A nanobody against a RelE/ParE family toxin

An aspartate projects from a helix of the target, offering a charged hydrogen-bond acceptor right beside a patch of aliphatic side chains. The target is a type II toxin-antitoxin system RelE/ParE family toxin from Citromicrobium, and the binder is a nanobody (VHH). Every structure and binding outcome here comes from computation, not experiment.

Target sequence: MTDLVISEAARADLREIVDYIARDNPERAETFLDELLARITAVAEHPQAYPVRTDWPVPVRAAVHRRYLIVFREQEQRVEIARVLHSARDIPAILRDQ

Starting nanobody: QVQLQESGGGLEQPGGSLRLSCATSGVDVRKVLMGWYRQAPGKQRELVATFNKKGRGSYADFVEGRFTISRDNAKNTVYLQMNGLRPEDTAVYYCHALESNMEDIYPEQYWGQGTQVTVSS

The predicted pose of the binder on its target:
């Protein structure tokens, strides 16, 4: 059983996504949060399915859900969700500023 | 205390069918994200299907339309109907519940003990 941590930054990302959707569709915001958390759970159980990205400035992995990237790292049976970012954003720039 | 108890596993032939059940207590299956995972020997646990709070199922690509997740609210039970079974479906199948809300991004997870599904050649 892999230990799962959702970072403070990733929680802020999730809250921002939920709040954005909820402005027009509160019910969809709730179901979308559930989808993201389900993907995060699946990622934490099987992190090796998502290779480390070699095209980004830091050694992280990513899983896709709809138009979002779940950015995470895995070490010693621990998975940390670092960010949850819309795929249209400049991901390398965001990761460099961390 | 939240408890998830799987049943319905067993030995089947390729092309056969099984129906898995997850009897749930301590949480209302209508108010959490219910799901099924599986773990084959030597492999990591992988998501098979989820059933959202609005009653809509979602499936991993490898399911290829062969499995159906459903919910019986009166029995507080979730099912996985497995048709067209293949030897690669051989695994321990786990029921999973994910409890969260929009005000608190701190999900709680609950797992069953698992039920063995074996598909022989």
């Amino acid at each position: 059983m892999t230990d799962l941590v959702i970072s403070e930054a990733a929680r802020a990302d999730l809250r921002e996504i939920v709040d954005y959707i909820a402005r027009d569709n509160p019910e969809r915001a709730e179901t979308f949060l559930d989808e993201l958390l389900a993907r995060i759970t699946a990622v934490a159980e099987h992190p090796q399915a998502y290779p480390v990205r070699t095209d980004w400035p830091v050694p992280v992995r990513a899983a896709v859900h709809r138009r979002y990237l779940i950015v995470f790292r895995e070490q010693e049976q621990r998975v940390e969700i670092a960010r949850v970012l819309h795929s249209a954003r400049d991901i390398p720039a965001i990761l460099r500023d961390q | 205390q939240v408890q998830l108890q799987e049943s319905g596993g067993g030995l089947e032939q390729p092309g056969g069918s099984l129906r898995l059940s997850c009897a749930t207590s301590g949480v209302d299956v209508r108010k959490v994200l219910m799901g099924w995972y599986r773990q084959a020997p030597g492999k990591q646990r992988e998501l098979v299907a989820t059933f959202n709070k609005k009653g809509r199922g979602s499936y991993a690509d490898f399911v290829e339309g062969r499995f159906t997740i459903s919910r019986d609210n009166a029995k507080n039970t979730v099912y996985l109907q497995m048709n067209g079974l293949r030897p690669e479906d051989t695994a321990v199948y786990y029921c999973h519940a994910l409890e969260s809300n929009m005000e608190d991004i701190y999900p709680e997870q609950y797992w069953g003990q698992g039920t063995q599904v074996t598909v022989s050649s």

Numbering is sequential along each chain and follows no antibody scheme. The aspartate is target Asp34, initially met by binder Leu33 in CDR1, Lys53 in CDR2 and Ser100 in CDR3. Other CDR3 residues cover target Ile6, Leu14, Val18, Leu33 and Leu37, while the framework lies against target Ala42, Glu45 and His46. Each trial modifies the template, the best design so far.

Trial 1. With p.Leu98Ser + p.Ser100Glu + p.Ile105Leu + p.Tyr106Phe, all in CDR3, predicted binding is much weaker. In the template, Leu98 rests on target Leu37 and Ser100 hydrogen-bonds to target Asp34. The variant cannot be placed reliably. Losing a nonpolar contact and bringing a carboxylate near Asp34 are plausible costs, but the substitutions cannot be judged separately.

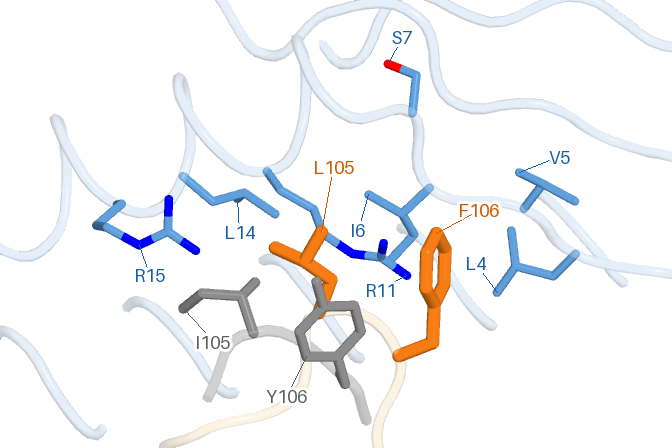
Substitutions p.Ile105Leu + p.Tyr106Phe laid onto the template's pose, with old side chains gray, new ones orange and target residues, including Ile6, Arg11 and Leu14, blue. The close-ups each come from a single predicted structure, whose polar contacts are dashed; the description keeps to bonds found in a majority of the models.

Trial 2. The combination p.Leu33Val + p.Lys54Arg + p.Asn101Asp + p.Ile105Gly is expected to hurt. Binder Ile105 covers target Leu14 and Leu33; glycine gives up that packing and, in a shifted pose, forms a backbone hydrogen bond with target Ile6. Binder Val33 loses target Ala38, Arg54 pairs with target Glu30, and Asp101 has no steady partner. The new polar contacts may not repay the lost nonpolar burial.

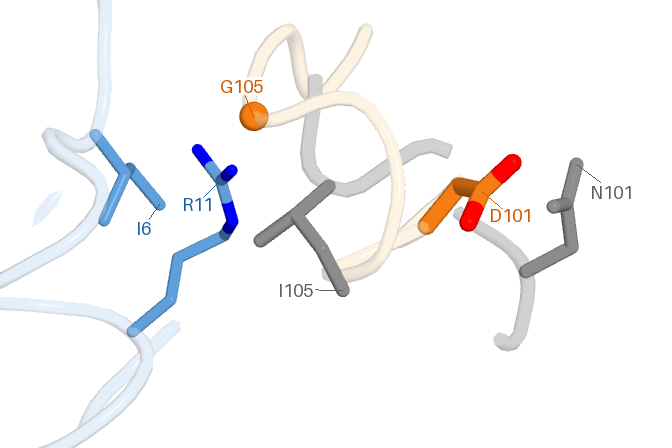
Substitutions p.Ile105Gly + p.Asn101Asp with target Ile6 and Arg11, the old binder laid onto the new pose.

Trial 3. Introducing p.Leu98Thr + p.Ser100Asp + p.Ile105Arg + p.Pro107Glu makes predicted binding far weaker. No dependable pose emerges. Binder Ile105 and Pro107 had covered target Ile6, Leu14, Leu33 and Leu37, where charged replacements would probably shed water with little compensation. Binder Asp100 may also repel target Asp34.

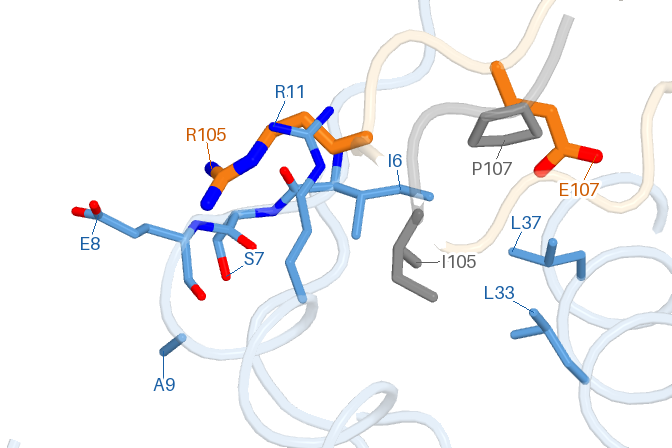
Substitutions p.Ile105Arg + p.Pro107Glu laid onto the template's pose, near target Ile6, Arg11, Leu33 and Leu37.

Trial 4. For p.Lys53Arg + p.Met102Phe + p.Ile105Leu, the prediction is much weaker binding. Binder Lys53 bridges target Glu30 and Asp34, whereas arginine keeps only Asp34. Binder Phe102 retains target Val18 but trades Ala29 and Glu30 for Leu33. Although binder Leu105 adds target Arg11 and Arg15, the framework loses contacts, including Tyr37's hydrogen bond to the target Ala42 backbone. Charge and hydrophobicity are conserved, which suggests a problem of shape.

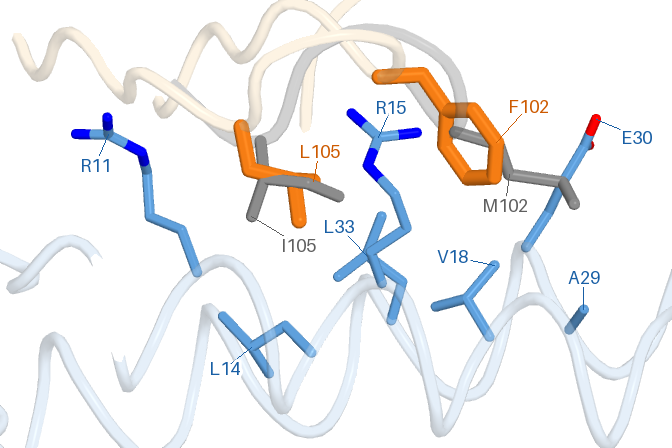
Substitutions p.Met102Phe + p.Ile105Leu among target Arg11, Leu14, Arg15, Val18 and Leu33.

Trial 5. The set p.Met102Ile + p.Asp104Thr + p.Pro107Phe is expected to help, and it becomes the template. Binder Ile102 keeps methionine's contacts with target Val18, Ala29 and Glu30 and adds Leu33. Binder Phe107 covers target Ile6 and Leu37, as proline did, and extends to Leu4. Binder Thr104 grazes target Arg11 and Arg15, where aspartate had no steady contact. Fuller coverage of the nonpolar patch is a likely reason, though no single substitution can take the credit.

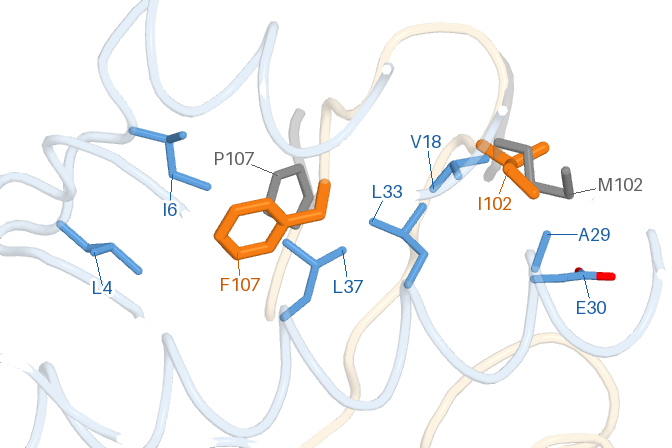
Substitutions p.Met102Ile + p.Pro107Phe with target Leu4, Ile6, Val18, Leu33 and Leu37.

Trial 6. After p.Leu33Glu + p.Lys53Thr + p.Lys54Arg + p.Leu98Ile, predicted binding falls sharply, and the complex has no trustworthy arrangement. In the template, binder Leu33 lies on target Asp34 and Ala38, Lys53 pairs with target Glu30 and Asp34, and Lys54 now pairs with target Glu27. Removing a positive charge and adding a negative one probably suits this acidic face poorly.

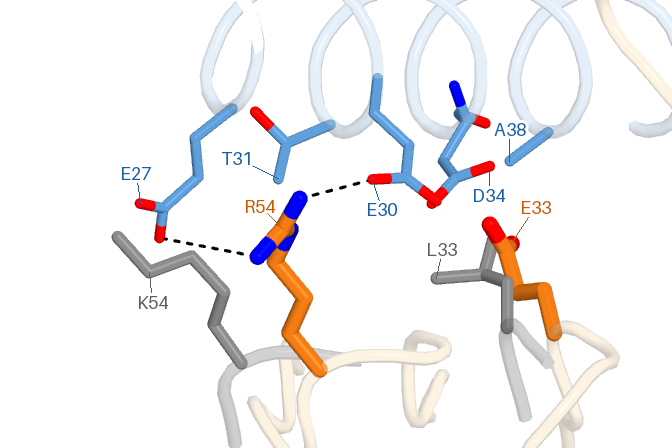
Substitutions p.Lys54Arg + p.Leu33Glu opposite target Glu27, Glu30, Asp34 and Ala38.

Trial 7. The single substitution p.Phe107Tyr weakens predicted binding. Either ring sits against target Leu4, Ile6 and Leu37, so the contacts do not explain the difference. The added hydroxyl may be costly to bury among aliphatic side chains that cannot hydrogen-bond to it.

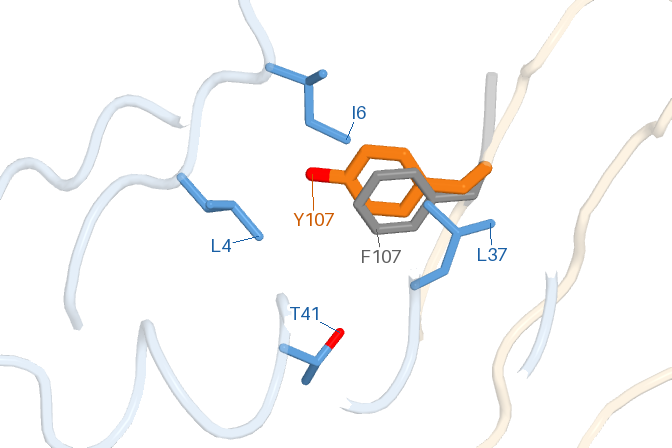
Substitution p.Phe107Tyr beside target Leu4, Ile6, Leu37 and Thr41.

Trial 8. In CDR2, p.Lys54Gly is expected to hurt. The lysine lies against target Glu27 and forms a salt bridge with it, while glycine makes no lasting contact. Loss of that ion pair is the simplest reading for this template, although glycine may also alter the loop's conformation.

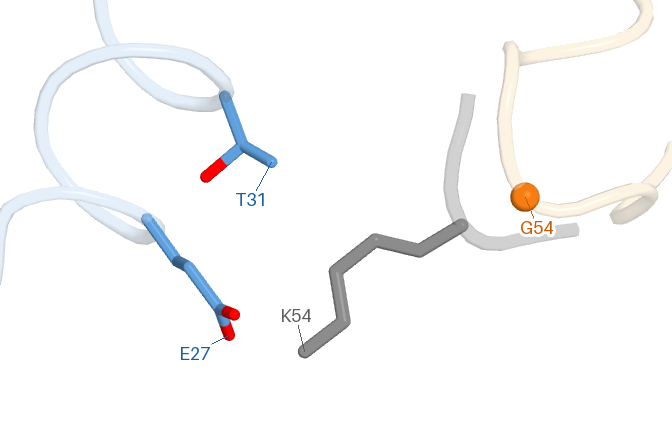
Substitution p.Lys54Gly near target Glu27 and Thr31.

Trial 9. With p.Ser100Arg, predicted binding is far weaker. The serine hydrogen-bonds to target Asp34, and arginine might seem a natural partner for that carboxylate, yet the variant finds no convincing pose. The position probably has too little room for a long side chain, however suitable its charge.

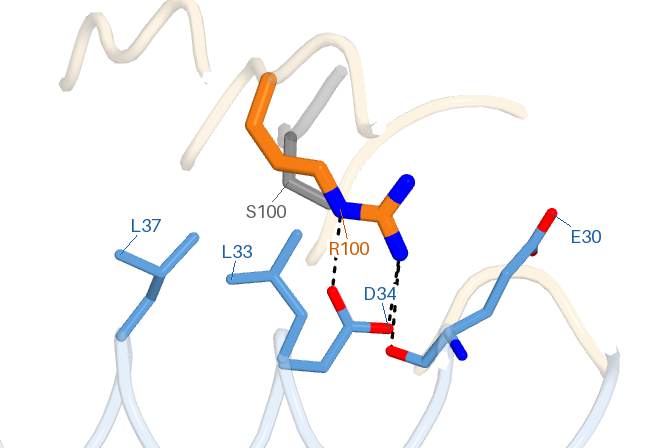
Substitution p.Ser100Arg with target Glu30, Leu33, Asp34 and Leu37.

Trial 10. Substitution p.Leu98Thr is expected to hurt badly. Threonine still touches target Leu37, but binder Ser100 loses its hydrogen bond to target Asp34. Framework Tyr37 and Leu47 stop packing against target Ala42, and Tyr37 picks up target Thr41. The longer, nonpolar leucine may set the spacing that neighbouring contacts require.

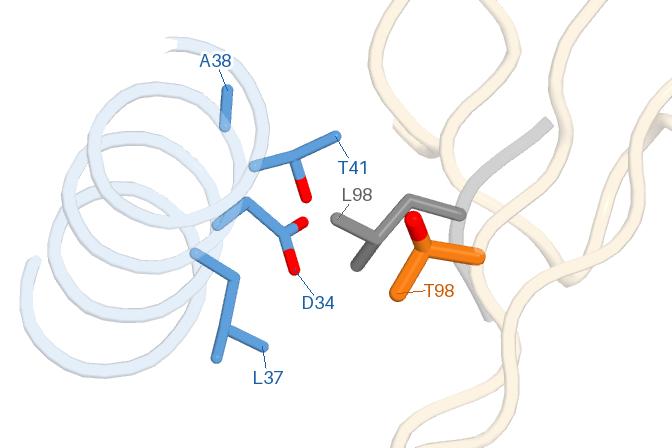
Substitution p.Leu98Thr facing target Asp34, Leu37, Ala38 and Thr41.

Trial 11. Together, p.Lys53Asn + p.Ile102Leu + p.Tyr106Arg give much weaker predicted binding. The pose is too uncertain to reveal new contacts. Asparagine cannot preserve binder Lys53's salt bridges, Leu102 changes the shape presented to target Val18, and Arg106 puts a positive charge where tyrosine lay on target Arg11. Any of these could contribute.

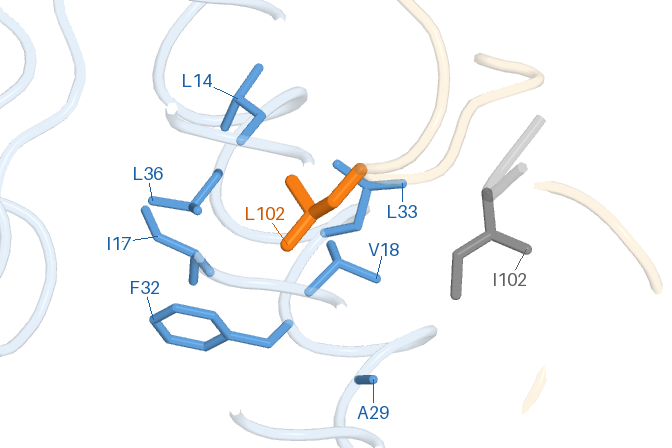
Substitution p.Ile102Leu laid onto the template's pose, among target Leu14, Val18, Ala29 and Leu33.

Trial 12. Under p.Asn101Ser + p.Ile102Val + p.Tyr106Asp + p.Phe107Leu, predicted binding is essentially unchanged, and the template stays. Binder Val102 loses target Val18 and Ala29 but gains a backbone hydrogen bond to target Arg15. Binder Asp106 forms a salt bridge with target Arg11, Leu107 keeps phenylalanine's partners, and position 101 remains marginal. Polar gains may offset the reduced packing.

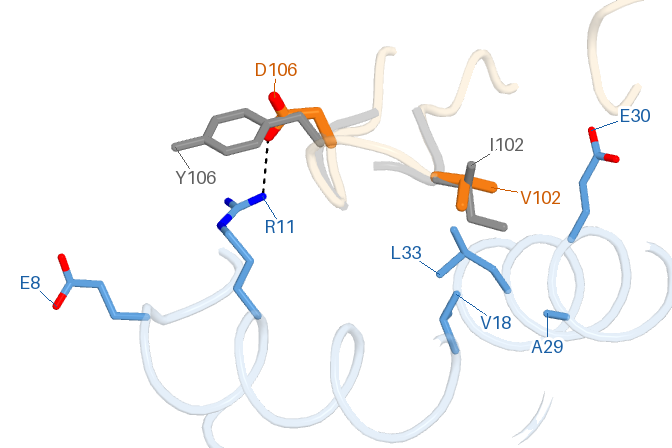
Substitutions p.Ile102Val + p.Tyr106Asp with target Arg11, Val18, Glu30 and Leu33.

Trial 13. Making p.Ser100Leu greatly weakens predicted binding and leaves no reliable pose. Leucine is bulkier than serine and lacks a hydroxyl to offer target Asp34. Since arginine also fares poorly, this position appears to need a small side chain, ideally a hydrogen-bond donor.

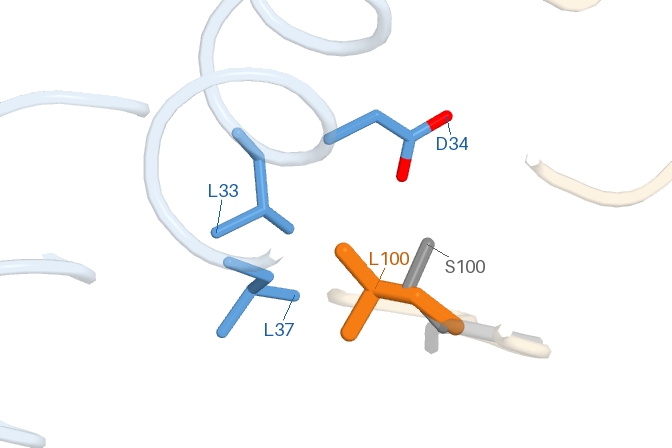
Substitution p.Ser100Leu laid onto the template's pose, beside target Leu33, Asp34 and Leu37.

Trial 14. In CDR1, p.Leu33Thr is expected to make little difference and is not carried forward. The leucine contacts target Asp34 and Ala38, whereas threonine only brushes Asp34. Meanwhile, binder Leu98 takes up target Ala38, and framework Tyr37 hydrogen-bonds to target Thr41. These neighbours seem able to compensate.

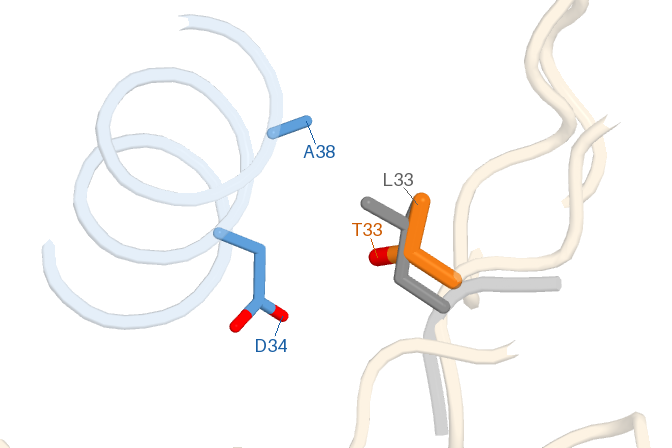
Substitution p.Leu33Thr next to target Asp34 and Ala38.

Trial 15. With p.Thr104Leu, predicted binding drops steeply. Threonine skims target Arg11 and Arg15, and leucine skims only Arg15, a change too small to explain the result. Farther away, binder Lys54 loses its salt bridge to target Glu27 and Tyr37 its packing on target Ala42, hinting at an indirect effect on how the nanobody sits.

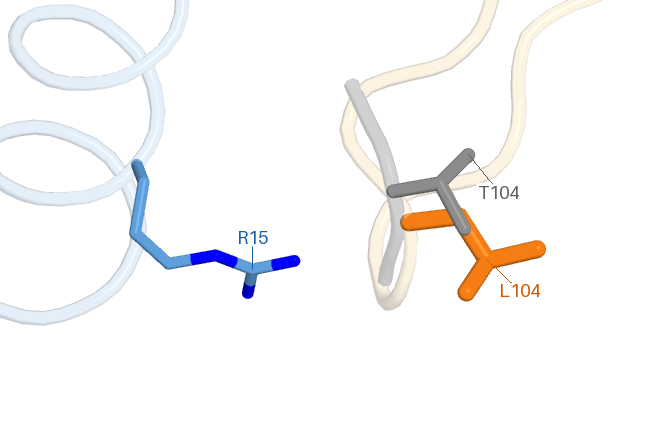
Substitution p.Thr104Leu near target Arg15.

Trial 16. Substitution p.Tyr106Thr strengthens predicted binding and enters the template. Tyrosine leans on target Arg11, while threonine scarcely reaches it, so the contacts offer no direct explanation. The ring appears dispensable, and a smaller, beta-branched residue may better suit the loop between binder Ile105 and Phe107.

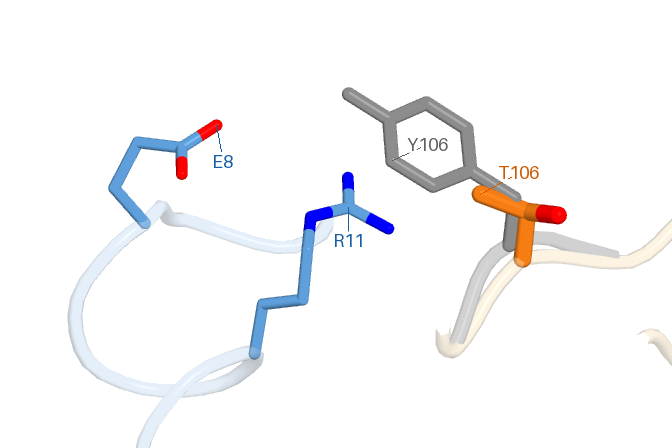
Substitution p.Tyr106Thr with target Glu8 and Arg11.

Trial 17. The combination p.Lys54Gly + p.Glu99Gln + p.Glu108Val + p.Gln109Val is expected to help and is adopted whole. Binder Val109 settles on target Thr41, which glutamine only grazed. Binder Asn52 gains target Thr31, Leu98 gains target Ala38, and Phe107 exchanges target Leu4 for Thr41, while some framework packing is lost. Binder positions 99 and 108 have no steady contact before or after, but removing their negative charges may ease the approach to an acidic surface. Binder Gly54 gives up the bridge to target Glu27; because that substitution alone is unfavorable in trial 8, its companions or the changed template presumably offset the cost.

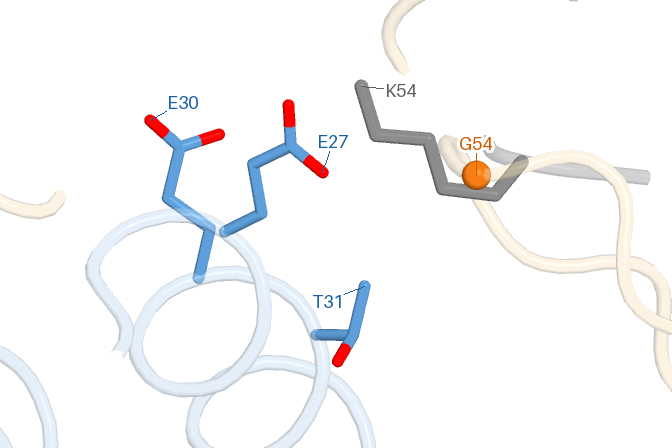
Substitution p.Lys54Gly with target Glu27, Glu30 and Thr31.

The design from trial 17 is the best overall, with a confidently modelled interface and much stronger predicted binding than the starting nanobody. It carries p.Lys54Gly + p.Glu99Gln + p.Met102Ile + p.Asp104Thr + p.Tyr106Thr + p.Pro107Phe + p.Glu108Val + p.Gln109Val.

Final nanobody: QVQLQESGGGLEQPGGSLRLSCATSGVDVRKVLMGWYRQAPGKQRELVATFNKGGRGSYADFVEGRFTISRDNAKNTVYLQMNGLRPEDTAVYYCHALQSNIETITFVVYWGQGTQVTVSS

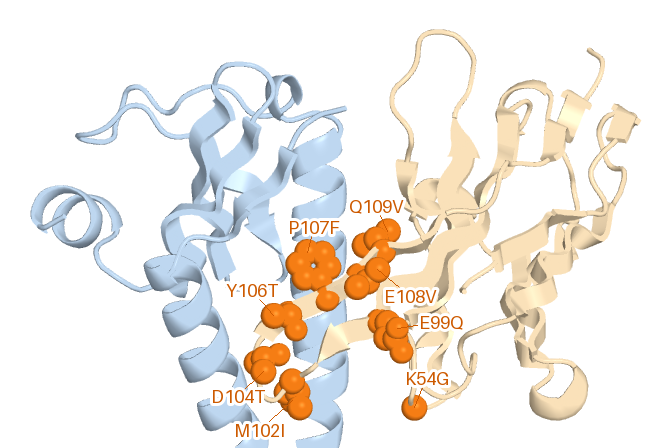
The final complex, with the target pale blue, the binder pale orange and side chains that differ from the start as orange spheres.

The predictions favor a CDR3 that covers the target's aliphatic patch with closely fitting nonpolar side chains. Binder Leu98 lies on target Leu37 and Ala38, Ile102 on target Val18, Ala29 and Leu33, Ile105 on target Leu14 and Leu33, Phe107 on target Ile6 and Leu37, and Val109 on target Thr41. The loop's backbone adds hydrogen bonds to target Arg11 and Arg15. At target Asp34, the preferred partners are a small hydroxyl from binder Ser100 and a positive charge from Lys53. Single substitutions support the choices at binder positions 98, 100 and 107, whereas those at 53, 102, 105 and 109 rest on modelled contacts and combined changes.

At the rim, the predictions prefer threonine to leucine at binder position 104 and to tyrosine at 106, and they tolerate it at 33. They disfavor bulk at 100, shortening Leu98 to threonine and adding a hydroxyl to Phe107. More tentatively, they advise against placing charged side chains on the aliphatic patch or acidic ones opposite target Asp34.